# Seminar: Edits to a Nanobody Against Exodeoxyribonuclease 7 Small Subunit

Our target is the exodeoxyribonuclease 7 small subunit from a Gammaproteobacteria bacterium, possibly only one domain of it.

Target sequence: MTSKKSVDLEKTLSDLEQIVEDLEDGQLSLEDAMKRFEEGVKLTRICQKTLKEAEQKVEILMKNSDDTVPFGTDEESEK

Starting nanobody, numbered sequentially from its first residue: QVQLVESGGGLVQAGGSLRLSCAASGITSSILAMGWYRQAPGKERELVAGIYVHGGTTYYADSVKGRFTISRDNAKNTVYLQMNSLKPEDTAVYYCAAAVLGYEIRRYWGQGTQVTVSS

Every structure and every binding effect in this talk was computed, not measured, and any of them could be wrong.

## I105K and R107Y

The first variant changed two binder residues in CDR3. I105 was nestled against the target's A54, K57, V58 and F71, and its backbone hydrogen-bonded with the backbone of V69. R107 formed a salt bridge with the target's D67, and its side chain also hydrogen-bonded to the backbone of L61, N64, S65 and D66. The edits put a charged lysine at 105 and an uncharged tyrosine at 107.

The modelled interaction got much weaker, and the starting design remained the baseline. The model could not settle on a reliable placement for the variant, so there were no new contacts to read. Charge is a likely reason: Y107 could not form the salt bridge with D67, and K105 brought a positive charge to a mostly greasy site that already held K57.

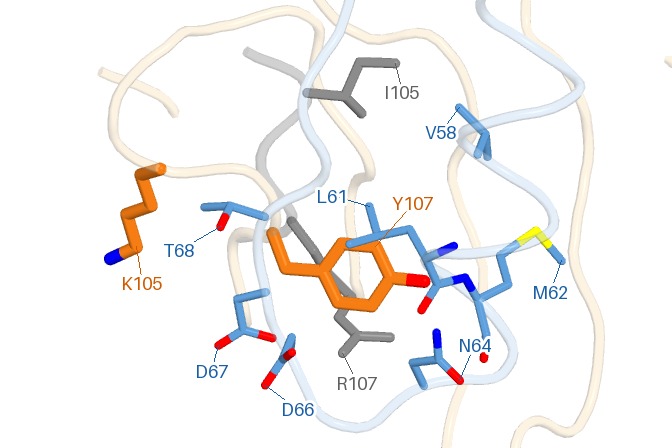
Close-up of I105K and R107Y, with the variant laid onto the earlier design's pose: old side chains are gray, new ones orange, and target residues, including V58, L61, D66 and D67, blue. Here and below, any dashes link polar atoms that lie close in one sampled model; the description keeps to bonds found in a majority of the models.

## S30Y and I105K

Here I105K came back with a different partner. S30, in CDR1, only grazed the target's E10, and the edit gave it a large aromatic ring. I105 had the same role as before, set among A54, K57, V58 and F71.

This pair was also predicted to be strongly deleterious, and the baseline did not change. Again the model gave no trustworthy placement. The charge on K105 probably suited its greasy surroundings poorly, though the effect of Y30 could not be separated from it.

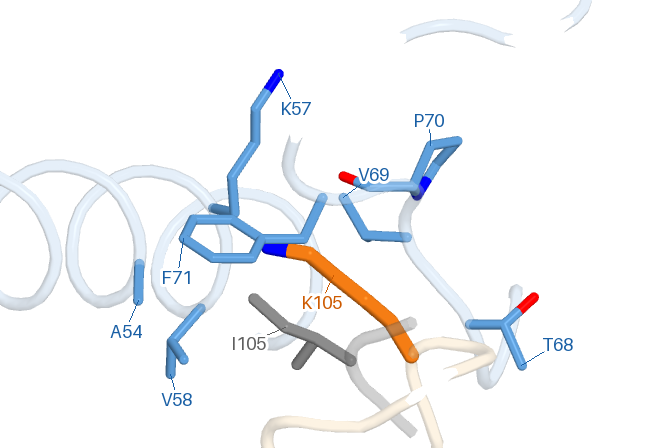
Close-up of I105K, with the variant laid onto the earlier design's pose, showing target residues A54, K57, V58, V69 and F71.

## Y52F and A99Y

Y52, in CDR2, lay against the target's E55 and V58. The edit to phenylalanine removed its hydroxyl and kept the ring. A99, in CDR3, reached only V58, and the edit to tyrosine gave it a far larger side chain.

The pair was predicted to be beneficial, a plain gain rather than a large one. F52 kept its two neighbors and added M62, while Y99 covered V58, L61 and M62. The backbone of G102 also gained a hydrogen bond to S6. I105 lost its contact with V58, and R107 its packing against L61. More aromatic surface over greasy target residues probably helped, but the two edits shared the credit. Both were carried into the new baseline.

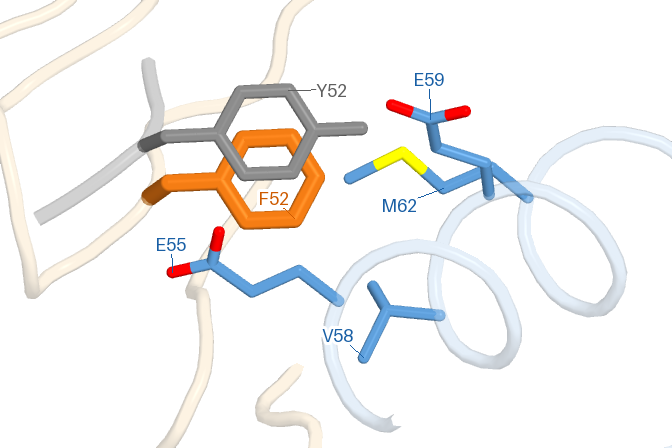
Close-up of Y52F, showing target residues E55, V58, E59 and M62.

## Y99W and I105L

The next variant swapped one aromatic residue for another and one greasy residue for another. Y99 was resting on V58, L61 and M62. I105 now touched A54, K57, L61, V69 and F71, and kept its backbone pairing with V69.

The modelled interaction became much weaker, and the baseline kept Y99 and I105. No dependable placement emerged. Both new side chains were still hydrophobic, so loss of greasy character did not explain the drop. Their different size and shape may have fitted less well, but the contacts could not confirm that.

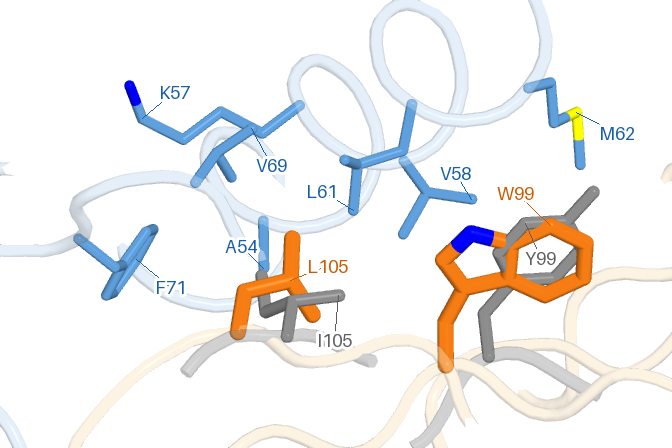
Close-up of Y99W and I105L, showing target residues A54, K57, V58, L61, M62, V69 and F71.

## G55L and Y103E

G55, in CDR2, had no steady contact with the target, and the edit gave it a bulky leucine. Y103, in CDR3, brushed against S3, S6 and F71, and the edit replaced its ring with a negatively charged side chain.

This pair was predicted to be strongly deleterious, so neither edit was kept. The model did not commit to a position for the variant. E103 may have been a poor neighbor for F71, but the slight contacts beforehand did not account for so large a loss.

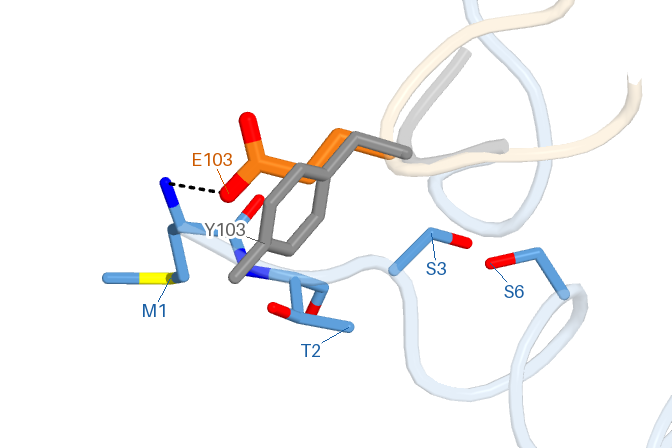
Close-up of Y103E, showing target residues M1, T2, S3 and S6.

## S29H, R106K and R107F

Three edits came together here. S29, in CDR1, just reached E10. R106, in CDR3, lay against T68, and lysine kept its positive charge. R107 still held D67 through its salt bridge, and its side chain hydrogen-bonded to the backbone of L61, N64 and D66. Phenylalanine offered a ring with no charge.

The modelled interaction fell sharply, and the baseline stood. No credible placement was found. The likeliest reason was that F107 could neither pair with D67's charge nor make the side-chain hydrogen bonds, although the other two edits may have contributed.

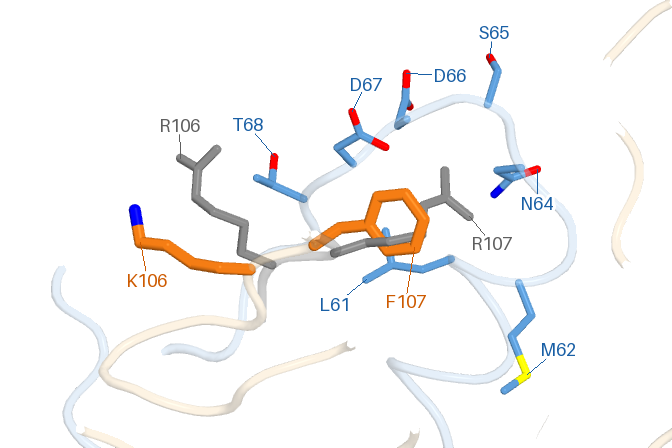
Close-up of R106K and R107F, with the variant laid onto the earlier design's pose, showing target residues L61, N64, D66, D67 and T68.

## S30K and H54Y

S30 still made only a glancing contact with E10, and the edit gave it a long, positively charged side chain. H54, in CDR2, sat against L51, and the edit gave it a tyrosine.

The pair was predicted to be strongly beneficial. K30 formed a salt bridge with E17, hydrogen-bonded to S14, and lay along E10, L13 and S14. Y54 touched L13 as well as L51 and hydrogen-bonded to E17. Elsewhere, S29 gained a hydrogen bond to E10, L101 reached E10, and Y103 paired backbone to backbone with F71. L32 lost A54, and I105 lost its packing against V69. Positive charge near E10 and E17 was the probable attraction, though Y54 arrived in the same step. Both edits joined the baseline.

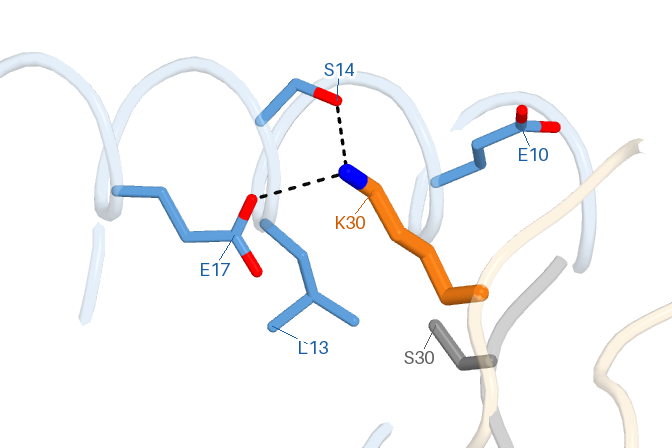
Close-up of S30K, showing target residues E10, L13, S14 and E17.

## Y54W and Y99E

Y54 was packed against L13 and L51 and hydrogen-bonded to E17. The edit to tryptophan kept an aromatic side chain but enlarged it. Y99 lay over V58, L61 and M62, and the edit to glutamate made that position acidic.

The modelled interaction got much weaker, and the baseline kept both tyrosines. W54 still met L13 and L51 but had no hydrogen bond to E17. E99 kept only V58. K30 also lost L13 and both its contacts with S14, while L32 regained A54 and I105 regained L61 and V69. A charged side chain probably suited the greasy patch at V58, L61 and M62 badly, but W54 could have shared the blame.

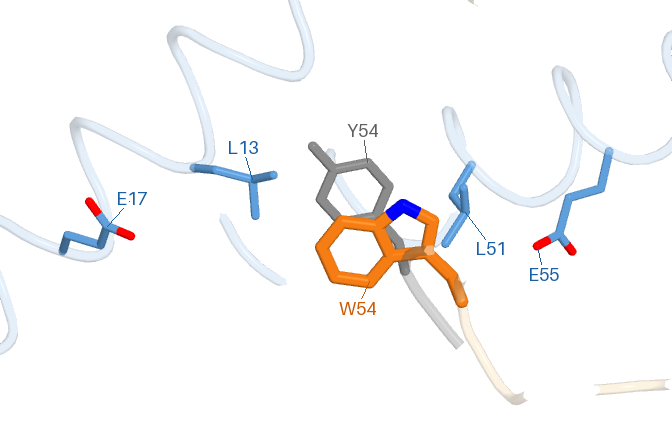
Close-up of Y54W, showing target residues L13, E17, L51 and E55.

## S29T and Y99R

S29 was hydrogen-bonded to E10, and threonine kept its hydroxyl while adding a methyl group. Y99 had the same three greasy neighbors, and the edit to arginine put a positive charge among them.

This variant was predicted to be strongly deleterious, leaving the baseline untouched. It had no pose worth interpreting. The charge on R99 was the more plausible problem, since threonine is so close to serine, but the edits were never separated.

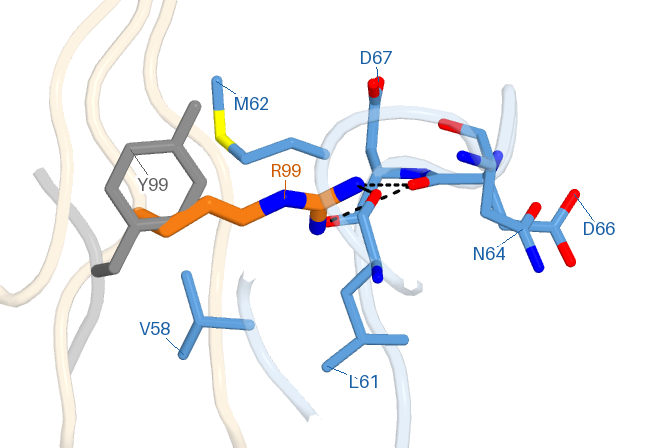
Close-up of Y99R, showing target residues V58, L61, M62, N64, D66 and D67.

## K30H and R107N

K30 made a salt bridge with E17, hydrogen-bonded to S14, and touched E10, L13 and S14. R107 held D67 by a salt bridge, rested on L61 and D67, and used its side chain to hydrogen-bond to the backbone of L61, N64 and D66. The edits put histidine at 30 and neutral asparagine at 107.

The modelled interaction weakened greatly, and the baseline stayed. H30 did well at its own site, touching the same residues and hydrogen-bonding to S14 and E17, but without the salt bridge. N107 kept its backbone pairing with D67 and some packing there, and lost the rest. Y37 gained a hydrogen bond to the backbone of M62. Loss of positive charge opposite acidic residues probably mattered at one or both positions.

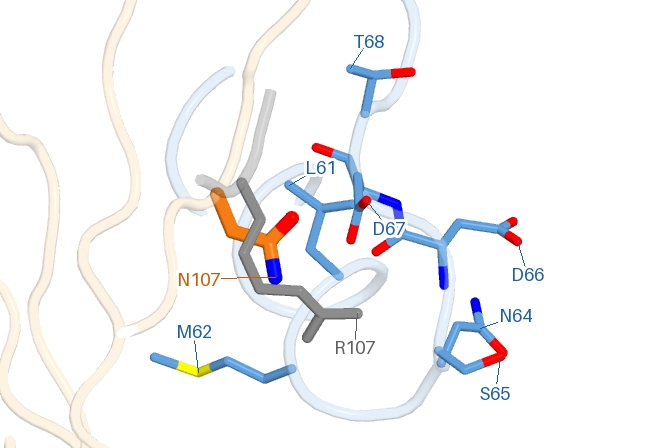
Close-up of R107N, showing target residues L61, M62, N64, S65, D66, D67 and T68.

## F52N and Y54F

Both edits fell in CDR2. F52 lay against E55, V58 and M62, and asparagine was smaller and polar. Y54 bridged L13, L51 and E17, and phenylalanine lacked only its hydroxyl.

The pair was predicted to be strongly deleterious, so F52 and Y54 remained. N52 kept only E55. F54 held L13 and L51 but lost the hydrogen bond to E17. Y103 lost S3 and its backbone pairing with F71, and R107 lost L61. Small gains appeared at Y37, Y59 and I105. The likely cause was less greasy cover at 52, a missing hydroxyl at 54, or both.

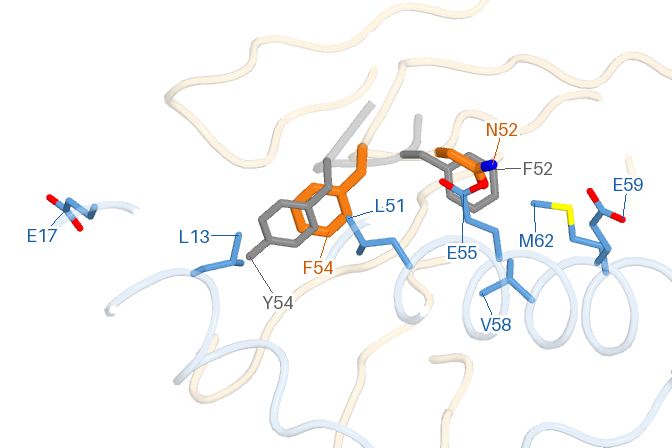
Close-up of F52N and Y54F, showing target residues L13, E17, L51, E55, V58, E59 and M62.

## L101Q and I105W

L101, in CDR3, was set among S6, L9, E10 and F71, and the edit replaced a greasy side chain with a polar one. I105 contacted A54, K57 and F71 and paired with V69 through its backbone, and the edit gave it a much bulkier ring system.

The modelled interaction became much weaker, and the baseline was unchanged. The predicted placement was too uncertain to interpret. Polar Q101 may have suited L9 and F71 less well, and W105 may have been too large; the result could not tell them apart.

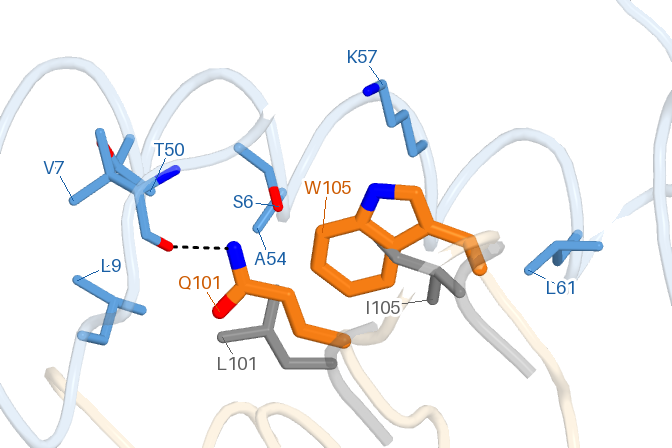
Close-up of L101Q and I105W, showing target residues S6, L9, A54, K57 and L61.

## G102S and R107Y

G102, in CDR3, skimmed S6 and F71, and serine added a small polar side chain. R107Y returned from the opening variant, now against a stronger baseline in which R107 still had its salt bridge with D67.

The pair was predicted to be strongly deleterious, and R107 was retained. Once more, no firm placement came out. Tyrosine could not replace the charge pairing with D67, which was probably costly, though S102 may also have played a part.

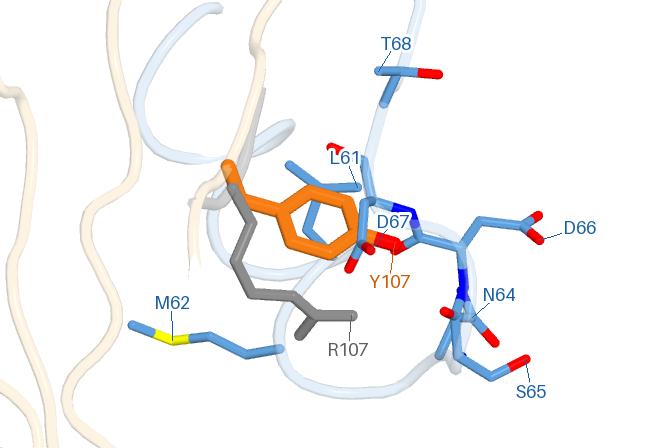
Close-up of R107Y, with the variant laid onto the earlier design's pose, showing target residues L61, N64, S65, D66 and D67.

## Y99I and R107S

Y99 covered V58, L61 and M62, and isoleucine was greasy but not aromatic. R107 was the residue salt-bridged to D67, and serine was short and neutral.

The modelled interaction dropped steeply, and the baseline held. I99 still touched all three of its neighbors. S107 kept the backbone pairing with D67 and hydrogen-bonded to that residue's backbone through its side chain, but the salt bridge and the links to L61, N64 and D66 were gone. F52 also lost M62, and Y103 its pairing with F71. Loss of the arginine's charge was the likelier reason, since I99 kept its contacts.

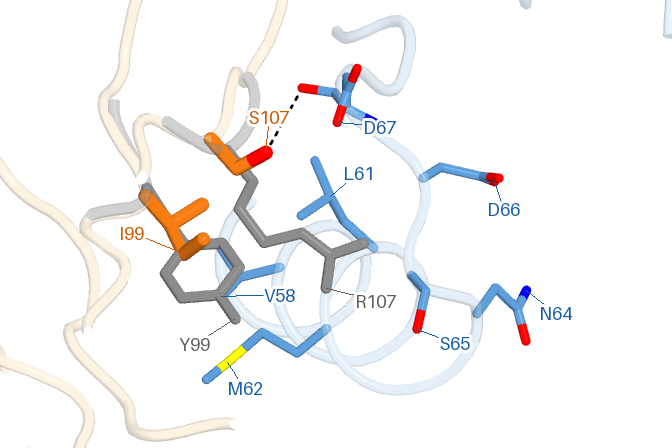
Close-up of Y99I and R107S, showing target residues V58, L61, M62, N64, S65, D66 and D67.

## L32G and R106Q

L32, in CDR1, leaned on V58, and glycine removed its side chain altogether. R106 lay against T68, and glutamine was polar but uncharged.

This variant was predicted to be strongly deleterious, and the baseline kept L32 and R106. No reliable pose was available. Losing the greasy contact with V58 may have hurt, but the modest contacts of these two residues did not fully explain the size of the drop.

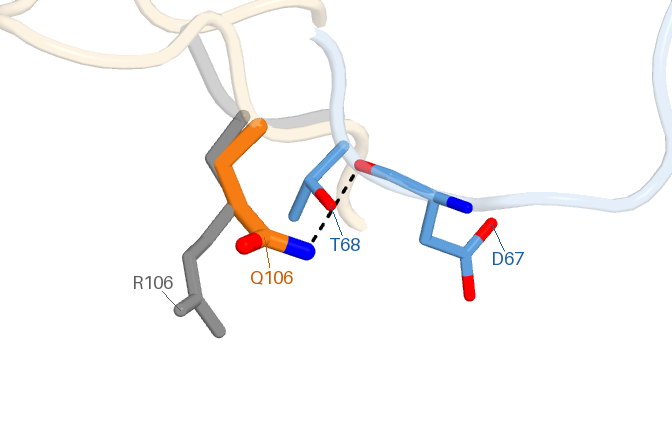
Close-up of R106Q, showing target residues D67 and T68.

## G50S, Y103G and E104Y

G50, in CDR2, had no steady contact, and serine added a small side chain. Y103 touched S3 and paired its backbone with F71, and glycine stripped the ring away. E104, in CDR3, rested on T68, and tyrosine replaced its negative charge with an aromatic ring.

The trio was predicted to be beneficial, a plain improvement. S50 reached M62. G103 paired backbone to backbone with M1 and F71, and its backbone also hydrogen-bonded to S6. Y104 spread over M1, T68, V69, P70, T73 and E75, with a hydrogen bond to E75. F52 gained E59, while R107 lost L61. The broad new surface of Y104, without a negative charge near E75, was a likely contributor, but the three edits were not isolated. All three entered the baseline.

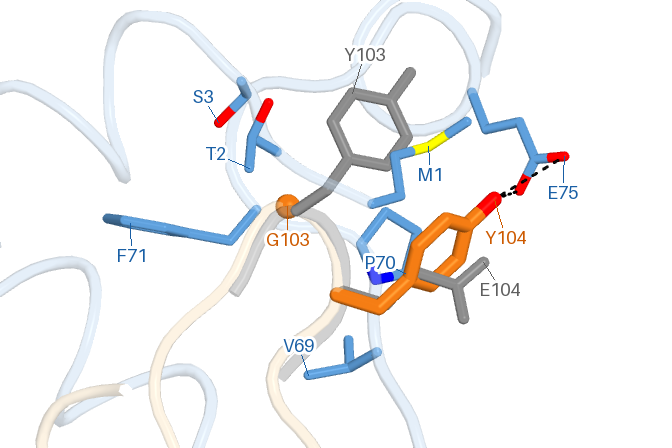
Close-up of Y103G and E104Y, showing target residues M1, T2, S3, V69, P70, F71 and E75.

## I105D and R106M

I105 was still packed among A54, K57 and F71, with its backbone paired to V69. Aspartate was shorter and negatively charged. R106 lay on T68, and methionine was greasy and uncharged.

The modelled interaction got much weaker, and the baseline was kept. D105 had no steady contact, M106 moved to K57, and the whole pose shifted. Y54 lost its packing against E17, and L101 lost S6 and F71. An acidic side chain probably could not replace isoleucine's greasy contacts, though M106 may have added to the loss.

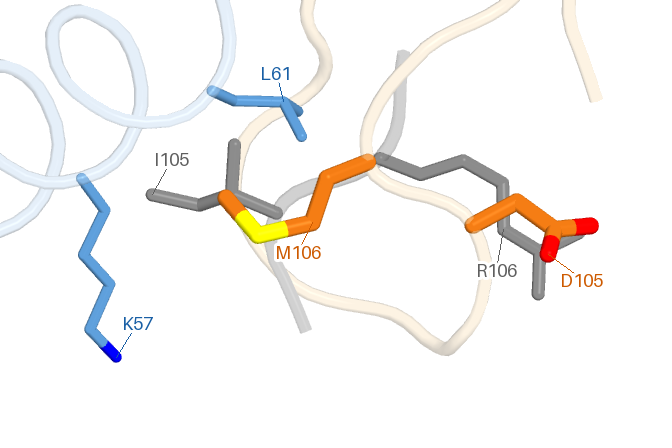
Close-up of I105D and R106M, with the old binder laid onto the new pose, showing target residues K57 and L61.

## The best design

The best design overall was the baseline that I105D and R106M failed to displace. It carried S30K, G50S, Y52F, H54Y, A99Y, Y103G and E104Y, and its predicted binding was much stronger than the starting design's.

Final nanobody: QVQLVESGGGLVQAGGSLRLSCAASGITSKILAMGWYRQAPGKERELVASIFVYGGTTYYADSVKGRFTISRDNAKNTVYLQMNSLKPEDTAVYYCAAYVLGGYIRRYWGQGTQVTVSS

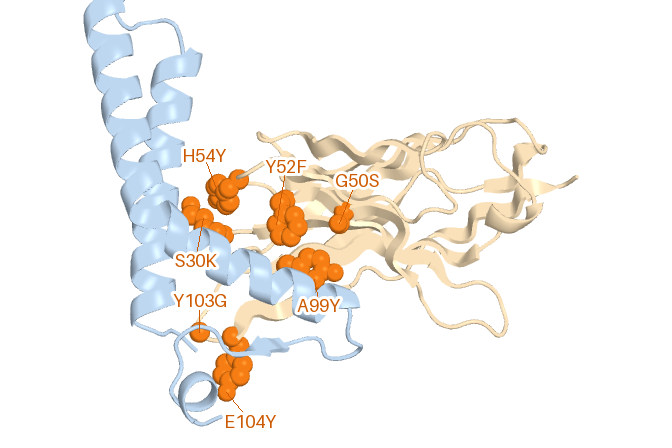
The whole final complex, with the target in pale blue, the binder in pale orange, and the side chains that differ from the start as orange spheres.

## What this target wants from a binder

The predictions favor positive charge facing the target's acidic residues. At 107, arginine is the clearest case: tyrosine, phenylalanine, asparagine and serine all lost its salt bridge with D67, and every variant carrying one of them fell sharply, though always with a partner edit. At 30, lysine suits E10 and E17. Histidine kept many of the contacts there, so its own cost is unclear.

They also favor a greasy, well-fitted surface over V58, L61 and M62. Phenylalanine at 52 and tyrosine at 99 serve it, while glutamate or arginine at 99 looks unwise. Tryptophan and isoleucine at 99 also sat in losing variants, for reasons less certain. At 54, tyrosine combines packing against L13 and L51 with a hydrogen bond to E17, which neither tryptophan nor phenylalanine kept.

Isoleucine at 105 is best left alone: lysine, leucine, tryptophan and aspartate all appeared in much weaker variants. Charge may explain two of them, but leucine shows that greasiness alone is not enough. Leucine at 101 and 32 also looks worth keeping, on thinner evidence.

Tyrosine at 104 appears to suit the stretch from T68 to P70, along with M1 and E75, and glycine at 103 allows close backbone pairing. Both arrived together with S50, so their separate worth is unknown. Above all, avoid placing charge in the greasy patches or removing it opposite D67.